Student: A tryptophan on a loop stands out at this site on the DUF6415 family natural product biosynthesis protein from Streptomyces. What does an antibody Fv need in order to fit against it and the neighboring helices?

The target is: MATTEQHHRPTATDIARDVQLAESLARWPGDQRAQACRERLRDYIQLLADPAETQVRLMPTSRARDVAEQSIRHARRLLADGRHGDPGACLALLAGAVRHLMQYAGMPR

The starting Fv is: VH: QVQLVQSGAEVKKPGASVKVSCKGSGYTFTDPFLHWVRQAPGQRLEWIGEILPGEDLTKYNQKFKGRVTLTVDISASTAYMELSSLRSEDTAVYYCARGGWLQPGSAFDIWGQGTLVTVSS VL: DVVMTQSPLSLPVTPGEPASISCRSSQSLSRSFFGNYLNWYLQKPGQSPQLLIYGISNRASGVPDRFSGSGSGTDFTLKISRVEAEDVGVYYCMQLGYKVITFGQGTKVEIK

This is the structural model for those sequences.
């Protein structure tokens, strides 16, 4: 981006890379990178939930809007839950939530 | 245009090693996973392993039990698969394939052209 | 490892007629976060495999709508509503919901 360099603000590419990483790490839950990846995914949910909700509220009433609203509620619920016992399952849920929020917020793939 | 271009065919003797290259172009090489898959004559496709170039993260199919090493040269946008202690049953076409981008389950959306490795005495 | 079993292994078809290919997994794919990660690939003669269907039922870019996928749990199906000459080749299912990614044996579709 032309105006400033932002060292800690993730790009859509950074988020997409971490979602892919989580997909692999869910199959390999003992990998030492799993916890850091999980925490970054939680940060992404915090970042994306409000923009996603804003875009979804602009949609006409439809089944697609209902599904999107439910997905956002699920993502916020994941943030409210503490640590799960199964790291692989936790990564998988967080990755799915982030992927849905990126789509609803209108971020590039 | 997104492409994966692999090195040429190789003929090896049992006990040797082979190193196959896979050069990516048309996309940011460090963003998606790169996978290696092989196909012996008349056999099903077989997953060898995966590497995430930006993280230098590798995972391997245990069937290959320390005989395979995946590496990357990020500056050259090139991945390598090295298979050691070759046996005749390692004769196969070896493919690299790119992991999918954000879409659930869209792995292997782009494949290299394949590299025939023949292991014979 | 999760074993993927395809049926039939050979499928001669008449152009314009439908074709159906079955894929079964030795473990349920619905138990993982990635339970929808059942893909279909076509390997045309002399070519690399190409992605047709991902996530059970989603067509990859450029794949005609005569291809459709369905299924859940352990049972999955690829259908071609009207086979064309360009559809010949070997079709593979693949799962990526477990540690080791695994493929079916392949189904050779050919014009009779």
């Amino acid at each position: 981006m032309a105006t400033t360099e932002q060292h800690h603000r993730p790009t859509a590419t950074d988020i997409a890379r971490d979602v892919q990483l989580a997909e692999s790490l869910a199959r390999w839950p003992g990998d030492q990178r799993a916890q850091a990846c999980r925490e970054r995914l939680r940060d992404y949910i915090q970042l994306l939930a409000d923009p996603a909700e804003t875009q979804v509220r602009l949609m006409p009433t439809s089944r697609a809007r209902d599904v999107a609203e439910q997905s956002i509620r699920h993502a916020r619920r994941l943030l409210a839950d503490g640590r799960h016992g199964d790291p692989g399952a936790c990564l998988a849920l967080l990755a799915g939530a982030v992927r849905h929020l990126m789509q609803y917020a209108g971020m590039p793939r | 245009q997104v492409q994966l271009v692999q090195s040429g065919a190789e003929v090896k003797k049992p006990g040797a090693s082979v190193k196959v290259s896979c050069k990516g172009s048309g996309y940011t090489f460090t963003d998606p996973f790169l996978h290696w898959v092989r196909q012996a004559p008349g056999q099903r496709l077989e997953w060898i392993g995966e590497i995430l170039p930006g993280e230098d993260l590798t995972k391997y199919n245990q069937k290959f039990k320390g005989r395979v090493t995946l590496t990357v040269d990020i500056s050259a946008s090139t991945a390598y698969m090295e298979l050691s202690s070759l046996r005749s049953e390692d004769t196969a076409v070896y493919y690299c394939a790119r992991g999918g981008w954000l879409q659930p389950g869209s792995a292997f959306d782009i494949w290299g052209q394949g590299t025939l490795v023949t292991v014979s005495s | 490892d999760v074993v993927m079993t395809q049926s039939p292994l050979s499928l001669p078809v008449t152009p314009g007629e439908p074709a159906s290919i079955s894929c079964r997994s030795s473990q349920s794919l619905s138990r993982s976060f990635f339970g929808n990660y059942l893909n279909w690939y076509l390997q045309k003669p002399g070519q690399s495999p190409q992605l047709l269907i991902y996530g059970i039922s989603n067509r990859a870019s450029g794949v005609p709508d005569r291809f459709s996928g369905s299924g859940s749990g352990t049972d999955f199906t690829l259908k071609i509503s009207r086979v064309e000459a360009e559809d010949v080749g070997v079709y593979y299912c693949m799962q990526l919901g477990y540690k080791v990614i695994t493929f079916g044996q392949g189904t050779k579709v050919e014009i009779k």

Tutor: That is W28, initially contacted by heavy K59 and light K99. Numbering runs sequentially along each chain, and residues not marked heavy or light belong to the target. All structures and outcomes here come from computation, not experiment.

Student: What does light L96S do in CDR-L3?

Tutor: It ranks far better and becomes the incumbent, the design that further variants build on. Leucine and serine both only graze R27, so direct contact doesn't explain it. Elsewhere, heavy E50 gains a hydrogen bond to W28, the heavy G105 backbone bonds to E23, and light F33 reaches H74. Perhaps the smaller side chain lets the surrounding loops settle.

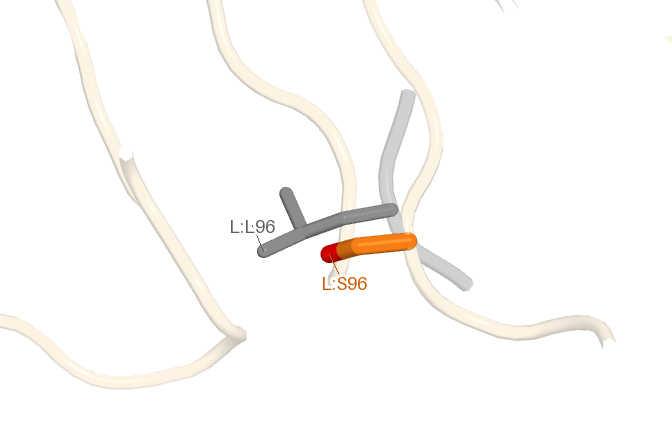
Light L96S, with the old side chain gray and the new one orange; target residues, blue in other close-ups, are too distant to draw. Dashes in these pictures mark polar contacts in a single prediction; the description keeps to bonds found in a majority of the models.

Student: And light F33G with light F34G, in CDR-L1?

Tutor: The pair is predicted to be harmless but no improvement, so the incumbent stays. Both rings lie against H74 and L93, and light F34 also covers G96, A97 and H100. The glycines give up that packing, and heavy G105 loses its bond to E23. This patch apparently contributes less than its contacts suggest.

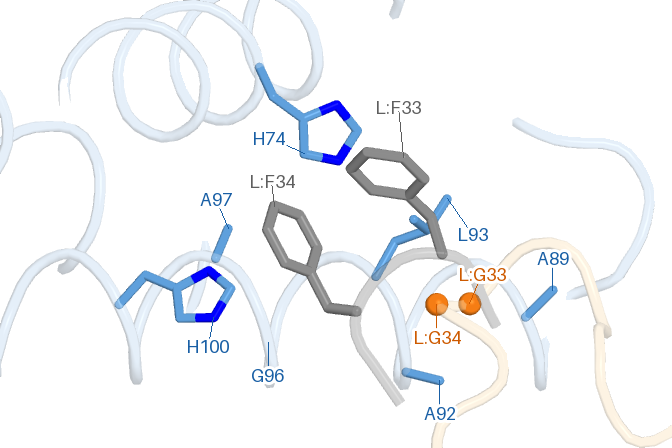
Light F33G and light F34G beside target H74, L93, G96, A97 and H100.

Student: What about heavy W101F and heavy P104G, in CDR-H3?

Tutor: This variant is expected to be a much weaker binder. Tryptophan spans T13, A16, R17 and Q20 along a helix, whereas phenylalanine reaches only Q20. Glycine trades proline's packing against R99 for a backbone hydrogen bond to E23. Reduced coverage or a floppier loop could be responsible.

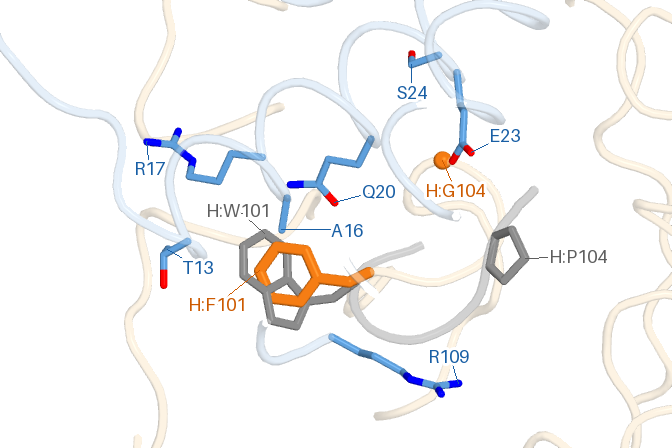
Heavy W101F and heavy P104G with target T13, A16, R17, Q20 and E23.

Student: How does heavy G54L fare with light S32Y?

Tutor: It ranks level with the incumbent and isn't kept. The leucine, in CDR-H2, rests against R17, and the tyrosine against A89 and A92, where the original residues hardly meet the target. Extra contact alone evidently isn't enough.

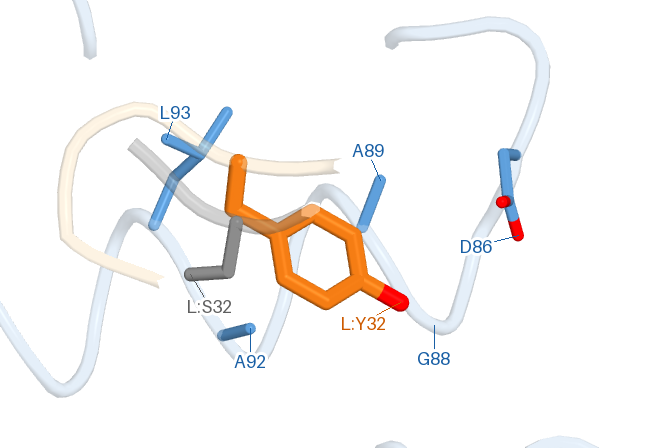
Light S32Y near target A89, A92 and L93.

Student: Suppose we combine heavy F33H and heavy L102W?

Tutor: That comes out far behind in the prediction, with no reliable placement on the target. In the incumbent, heavy F33 of CDR-H1 lies over Q20, L21 and S24, while heavy L102 only brushes R99 and R109. A more polar ring may suit L21 poorly, or tryptophan may crowd its surroundings.

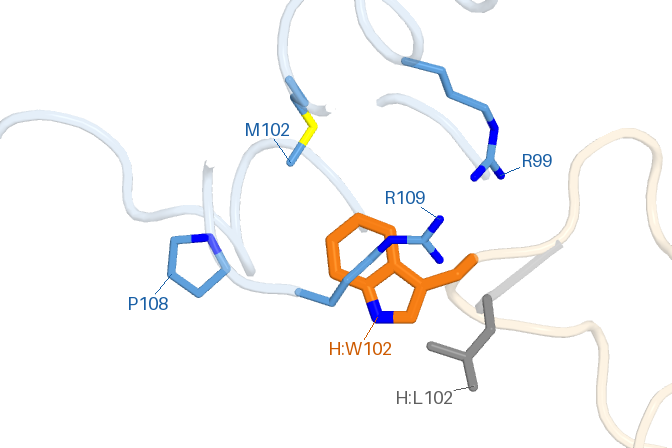
Heavy L102W, overlaid on the incumbent's pose, near target R99, M102, P108 and R109.

Student: What happens with heavy D31T alone?

Tutor: It is predicted to be very damaging. The aspartate's backbone hydrogen-bonds to Q20; threonine instead leans on T13 and R17. Heavy W101 loses its packing against R17 and Q20, and heavy E50 its bond to W28. The branched side chain may disturb how CDR-H1 and heavy W101 share this helix.

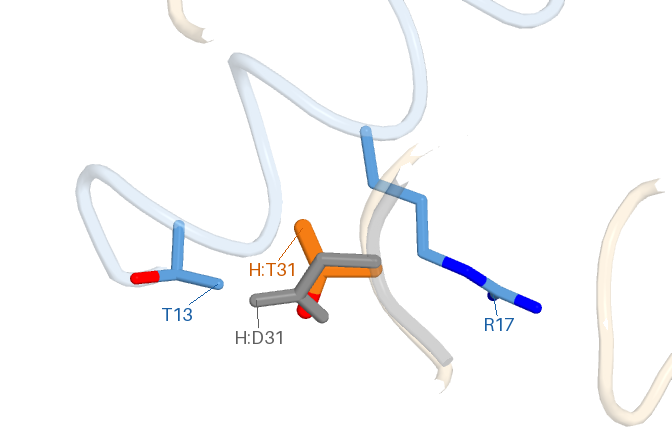
Heavy D31T beside target T13 and R17.

Student: And heavy F33S with light F33R?

Tutor: The variant ranks worse. Serine keeps the backbone bond to Q20 and adds a side-chain bond, but surrenders the ring's packing. Arginine retains H74 and loses L93. Heavy L52 and heavy E55 now meet L21, although the latter also approaches the like-charged D18. Polar contact seems a poor substitute for aromatic cover, but neither mutation is isolated.

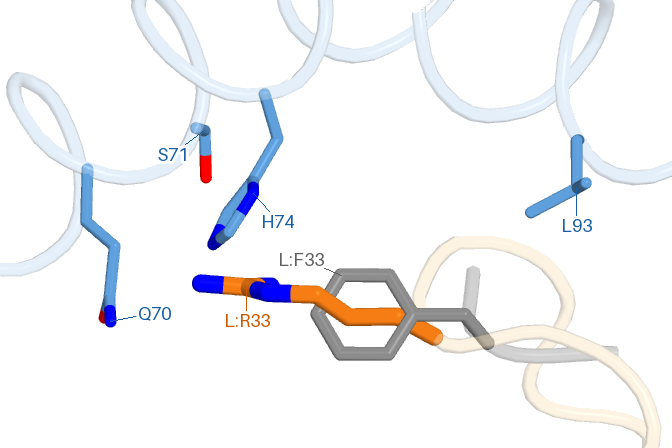
Light F33R among target Q70, S71, H74 and L93.

Student: What about light R31I plus light I101D?

Tutor: Much weaker binding is expected, and the complex can't be modelled with confidence. The mutations remove light R31's salt bridge to D86 and replace the isoleucine lying against R27. An aspartate near that arginine might look attractive, but burying a charge can cost more than pairing it returns.

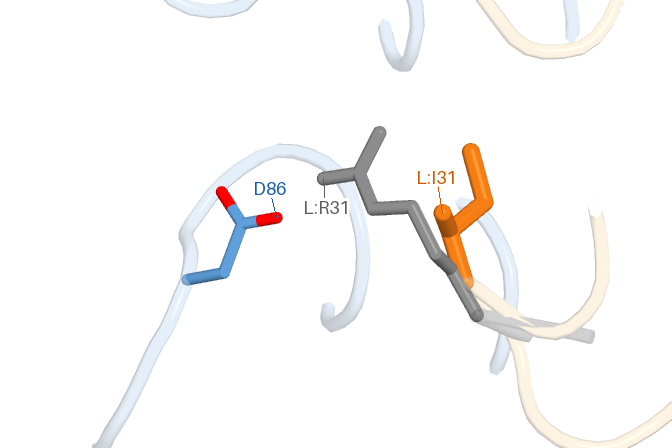
Light R31I, overlaid on the incumbent's pose, with target D86.

Student: How do heavy P53Y and heavy Q103D do?

Tutor: They rank far worse, again without a dependable pose. Heavy P53 has no consistent target contact and heavy Q103 only skims R99, so contacts explain little. The proline may help shape CDR-H2.

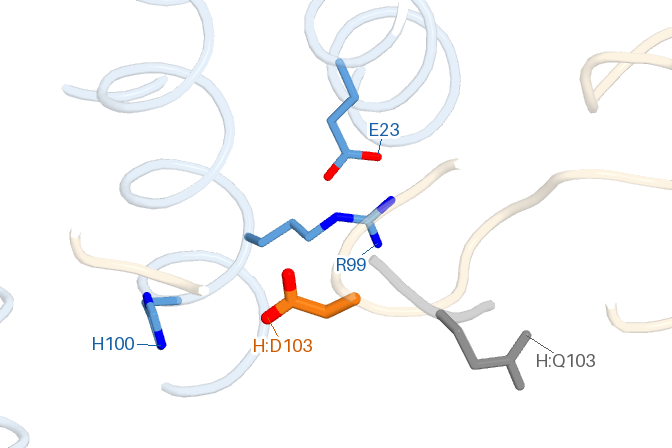
Heavy Q103D, overlaid on the incumbent's pose, near target E23, R99 and H100.

Student: And heavy G100Y with light S96E?

Tutor: That is predicted to be very harmful. Before and after, the heavy position just grazes Q20 and the light position R27, but heavy E50 loses its hydrogen bond to W28. Both mutations add bulk without adding packing, which suggests that room is limited.

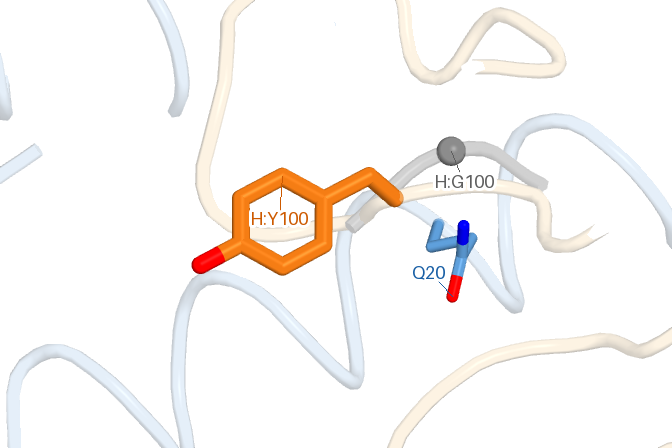
Heavy G100Y near target Q20, with the incumbent overlaid on the variant's pose.

Student: What if the lysines change, with heavy K59F and light K99N?

Tutor: The variant falls far behind in the prediction, and its placement is uncertain. Both lysines flank W28 in the incumbent. Heavy K59 also forms a salt bridge with target D31, and the light K99 backbone bonds to R27. Lysine offers a long hydrocarbon stem with a charged tip, a combination neither replacement supplies.

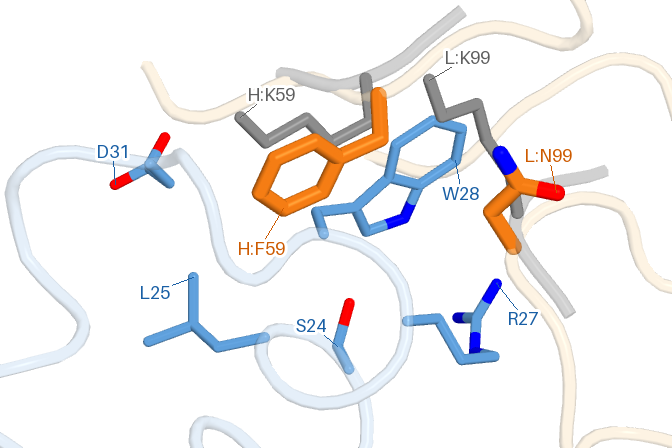
Heavy K59F and light K99N around target R27, W28 and D31.

Student: What about heavy L57F with light F33G?

Tutor: This is expected to be a stronger binder, and both mutations enter the incumbent. Leucine in CDR-H2 contacts only target R33; phenylalanine adds L21, S24 and L25, a largely nonpolar surface suited to a ring. The glycine lets go of H74, while light F34 shifts from L93 and G96 toward A26 and G88. The new ring is the plausible contributor, though no variant tests it alone.

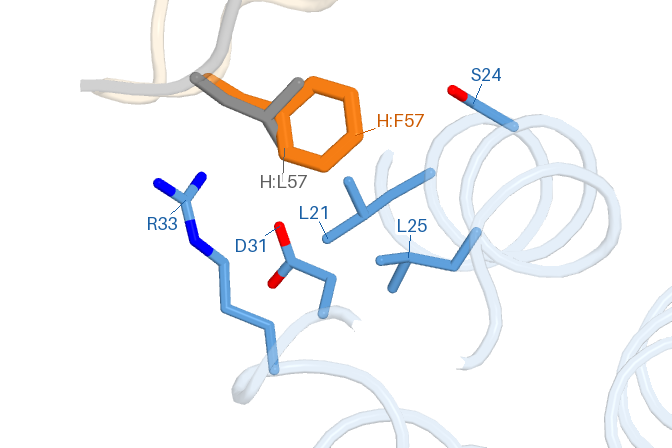
Heavy L57F with target L21, S24, L25 and R33.

Student: On that background, how does heavy K59F fare with light K99D?

Tutor: It ranks far worse, with no trustworthy pose. The side chains flanking W28 are again replaced, and phenylalanine cannot pair with target D31. Both lysine variants share heavy K59F, but both also alter light K99, so the blame can't be divided.

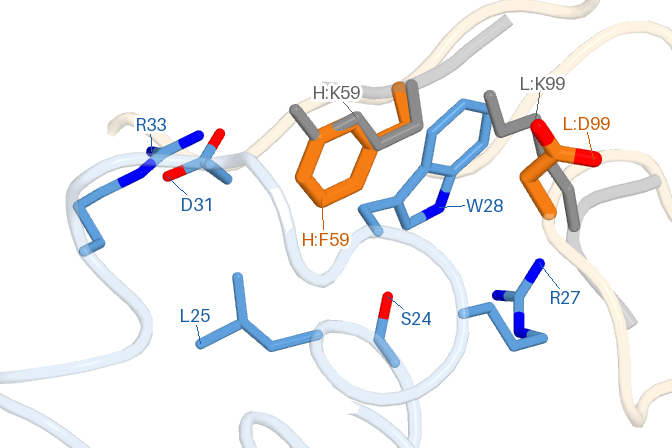
Heavy K59F and light K99D around target R27, W28, D31 and R33.

Student: And heavy F57W with light Y98N?

Tutor: Together they are predicted to be highly damaging. Tryptophan keeps phenylalanine's partners and extends to W28 and target D31, while heavy K59 stops packing against that aspartate. The light position scarcely meets R27 either way. The larger ring may intrude on the lysine, or the tyrosine may support CDR-L3.

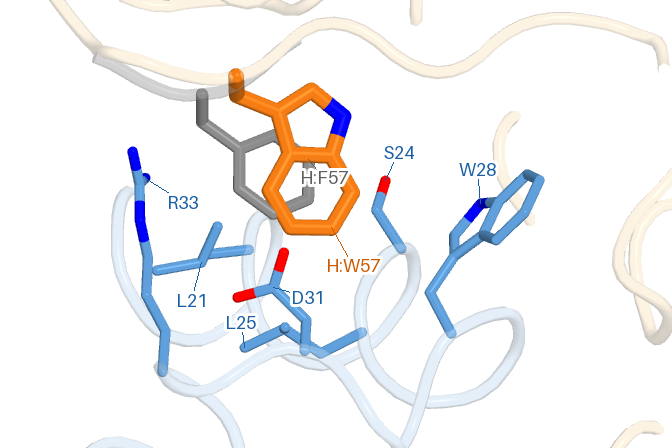
Heavy F57W with target L21, S24, L25, W28, D31 and R33.

Student: What does heavy P104G do alongside light S32L?

Tutor: It comes out far behind in the prediction. Glycine again bonds to E23 through its backbone, and leucine meets A26 and G88. However, heavy W47 loses W28, heavy W101 loses T13, and heavy L102 loses its backbone bond to R99. Both variants lacking this proline fare badly, hinting that its rigidity organizes CDR-H3.

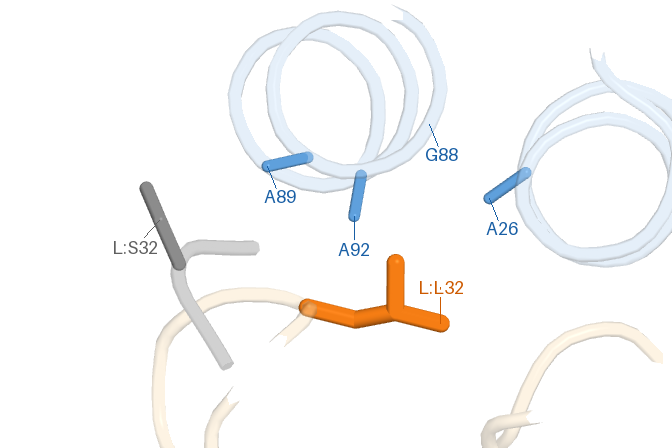
Light S32L near target A26 and G88, with the incumbent overlaid on the variant's pose.

Student: How about heavy G100N and heavy Q103H?

Tutor: They are predicted to be tolerated, with no gain, so the incumbent stands. Asparagine drops glycine's faint contact with Q20. Histidine preserves glutamine's hydrogen bond to R99, which uses the backbone and so needn't depend on the side chain.

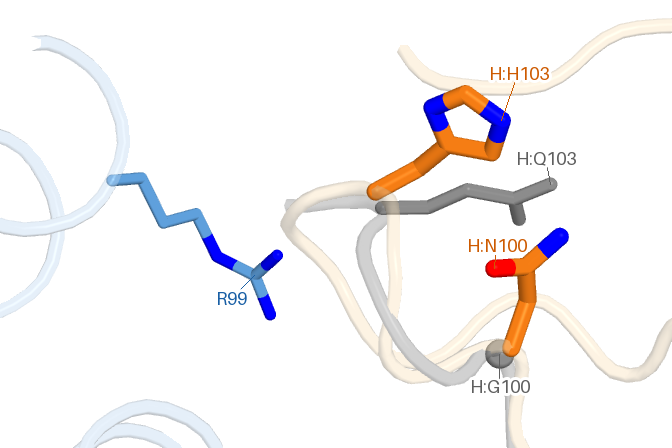
Heavy G100N and heavy Q103H with target R99.

Student: And heavy Q103N with heavy S106H?

Tutor: This pair is predicted to be advantageous and is carried forward. Asparagine keeps the backbone bond to R99. Where serine only brushes R27, histidine reaches far enough to hydrogen-bond to the backbone of Q20. Heavy G105 regains its bond to E23, although heavy K59 loses packing against target D31. The pair may seat CDR-H3 more securely on the helix.

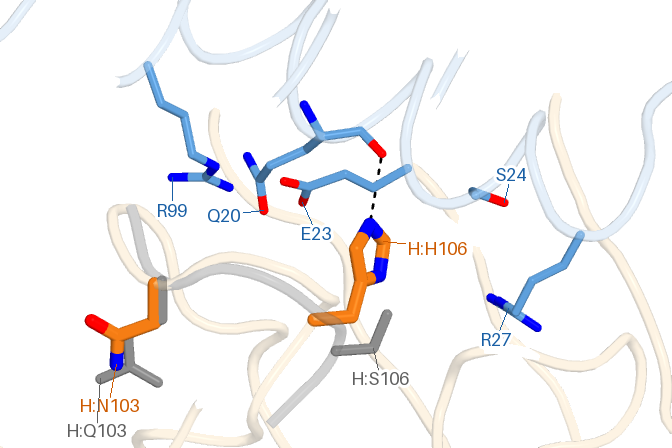
Heavy Q103N and heavy S106H with target Q20, E23, R27 and R99.

Student: Which design ranks best overall?

Tutor: That one, far ahead of the start and with a confidently predicted interface. It carries heavy L57F, heavy Q103N, heavy S106H, light F33G and light L96S.

Its sequence is: VH: QVQLVQSGAEVKKPGASVKVSCKGSGYTFTDPFLHWVRQAPGQRLEWIGEILPGEDFTKYNQKFKGRVTLTVDISASTAYMELSSLRSEDTAVYYCARGGWLNPGHAFDIWGQGTLVTVSS VL: DVVMTQSPLSLPVTPGEPASISCRSSQSLSRSGFGNYLNWYLQKPGQSPQLLIYGISNRASGVPDRFSGSGSGTDFTLKISRVEAEDVGVYYCMQSGYKVITFGQGTKVEIK

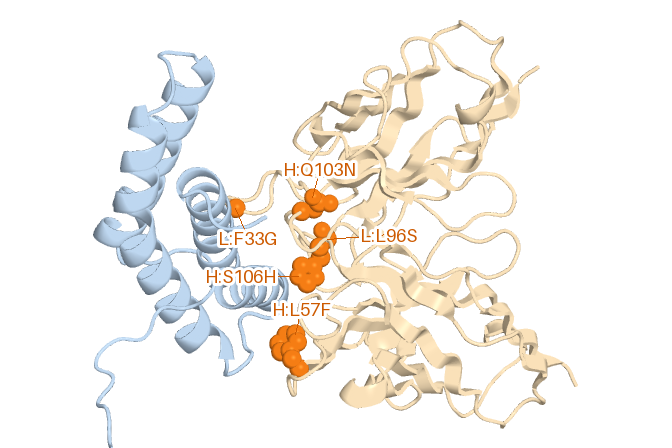
The whole final complex, with the target pale blue, the binder pale orange and side chains that differ from the start as orange spheres.

Student: So what does this target want from a binder?

Tutor: The predictions favor aromatic cover along the helix from T13 to L25, supplied by heavy W101, heavy F33 and heavy F57, with heavy D31 and heavy H106 hydrogen-bonding to Q20. Around R27, W28 and target D31, they favor acidic heavy E50, the long basic heavy K59 and light K99, and nonpolar light I101. Small light S96 and rigid heavy P104 appear to support that arrangement, while the CDR-L1 rings look dispensable.

They disfavor heavy D31T and variants that shrink heavy W101 or heavy F33, enlarge heavy F57, replace heavy P104 with glycine or remove the lysines beside W28, though most of those warnings rest on paired mutations.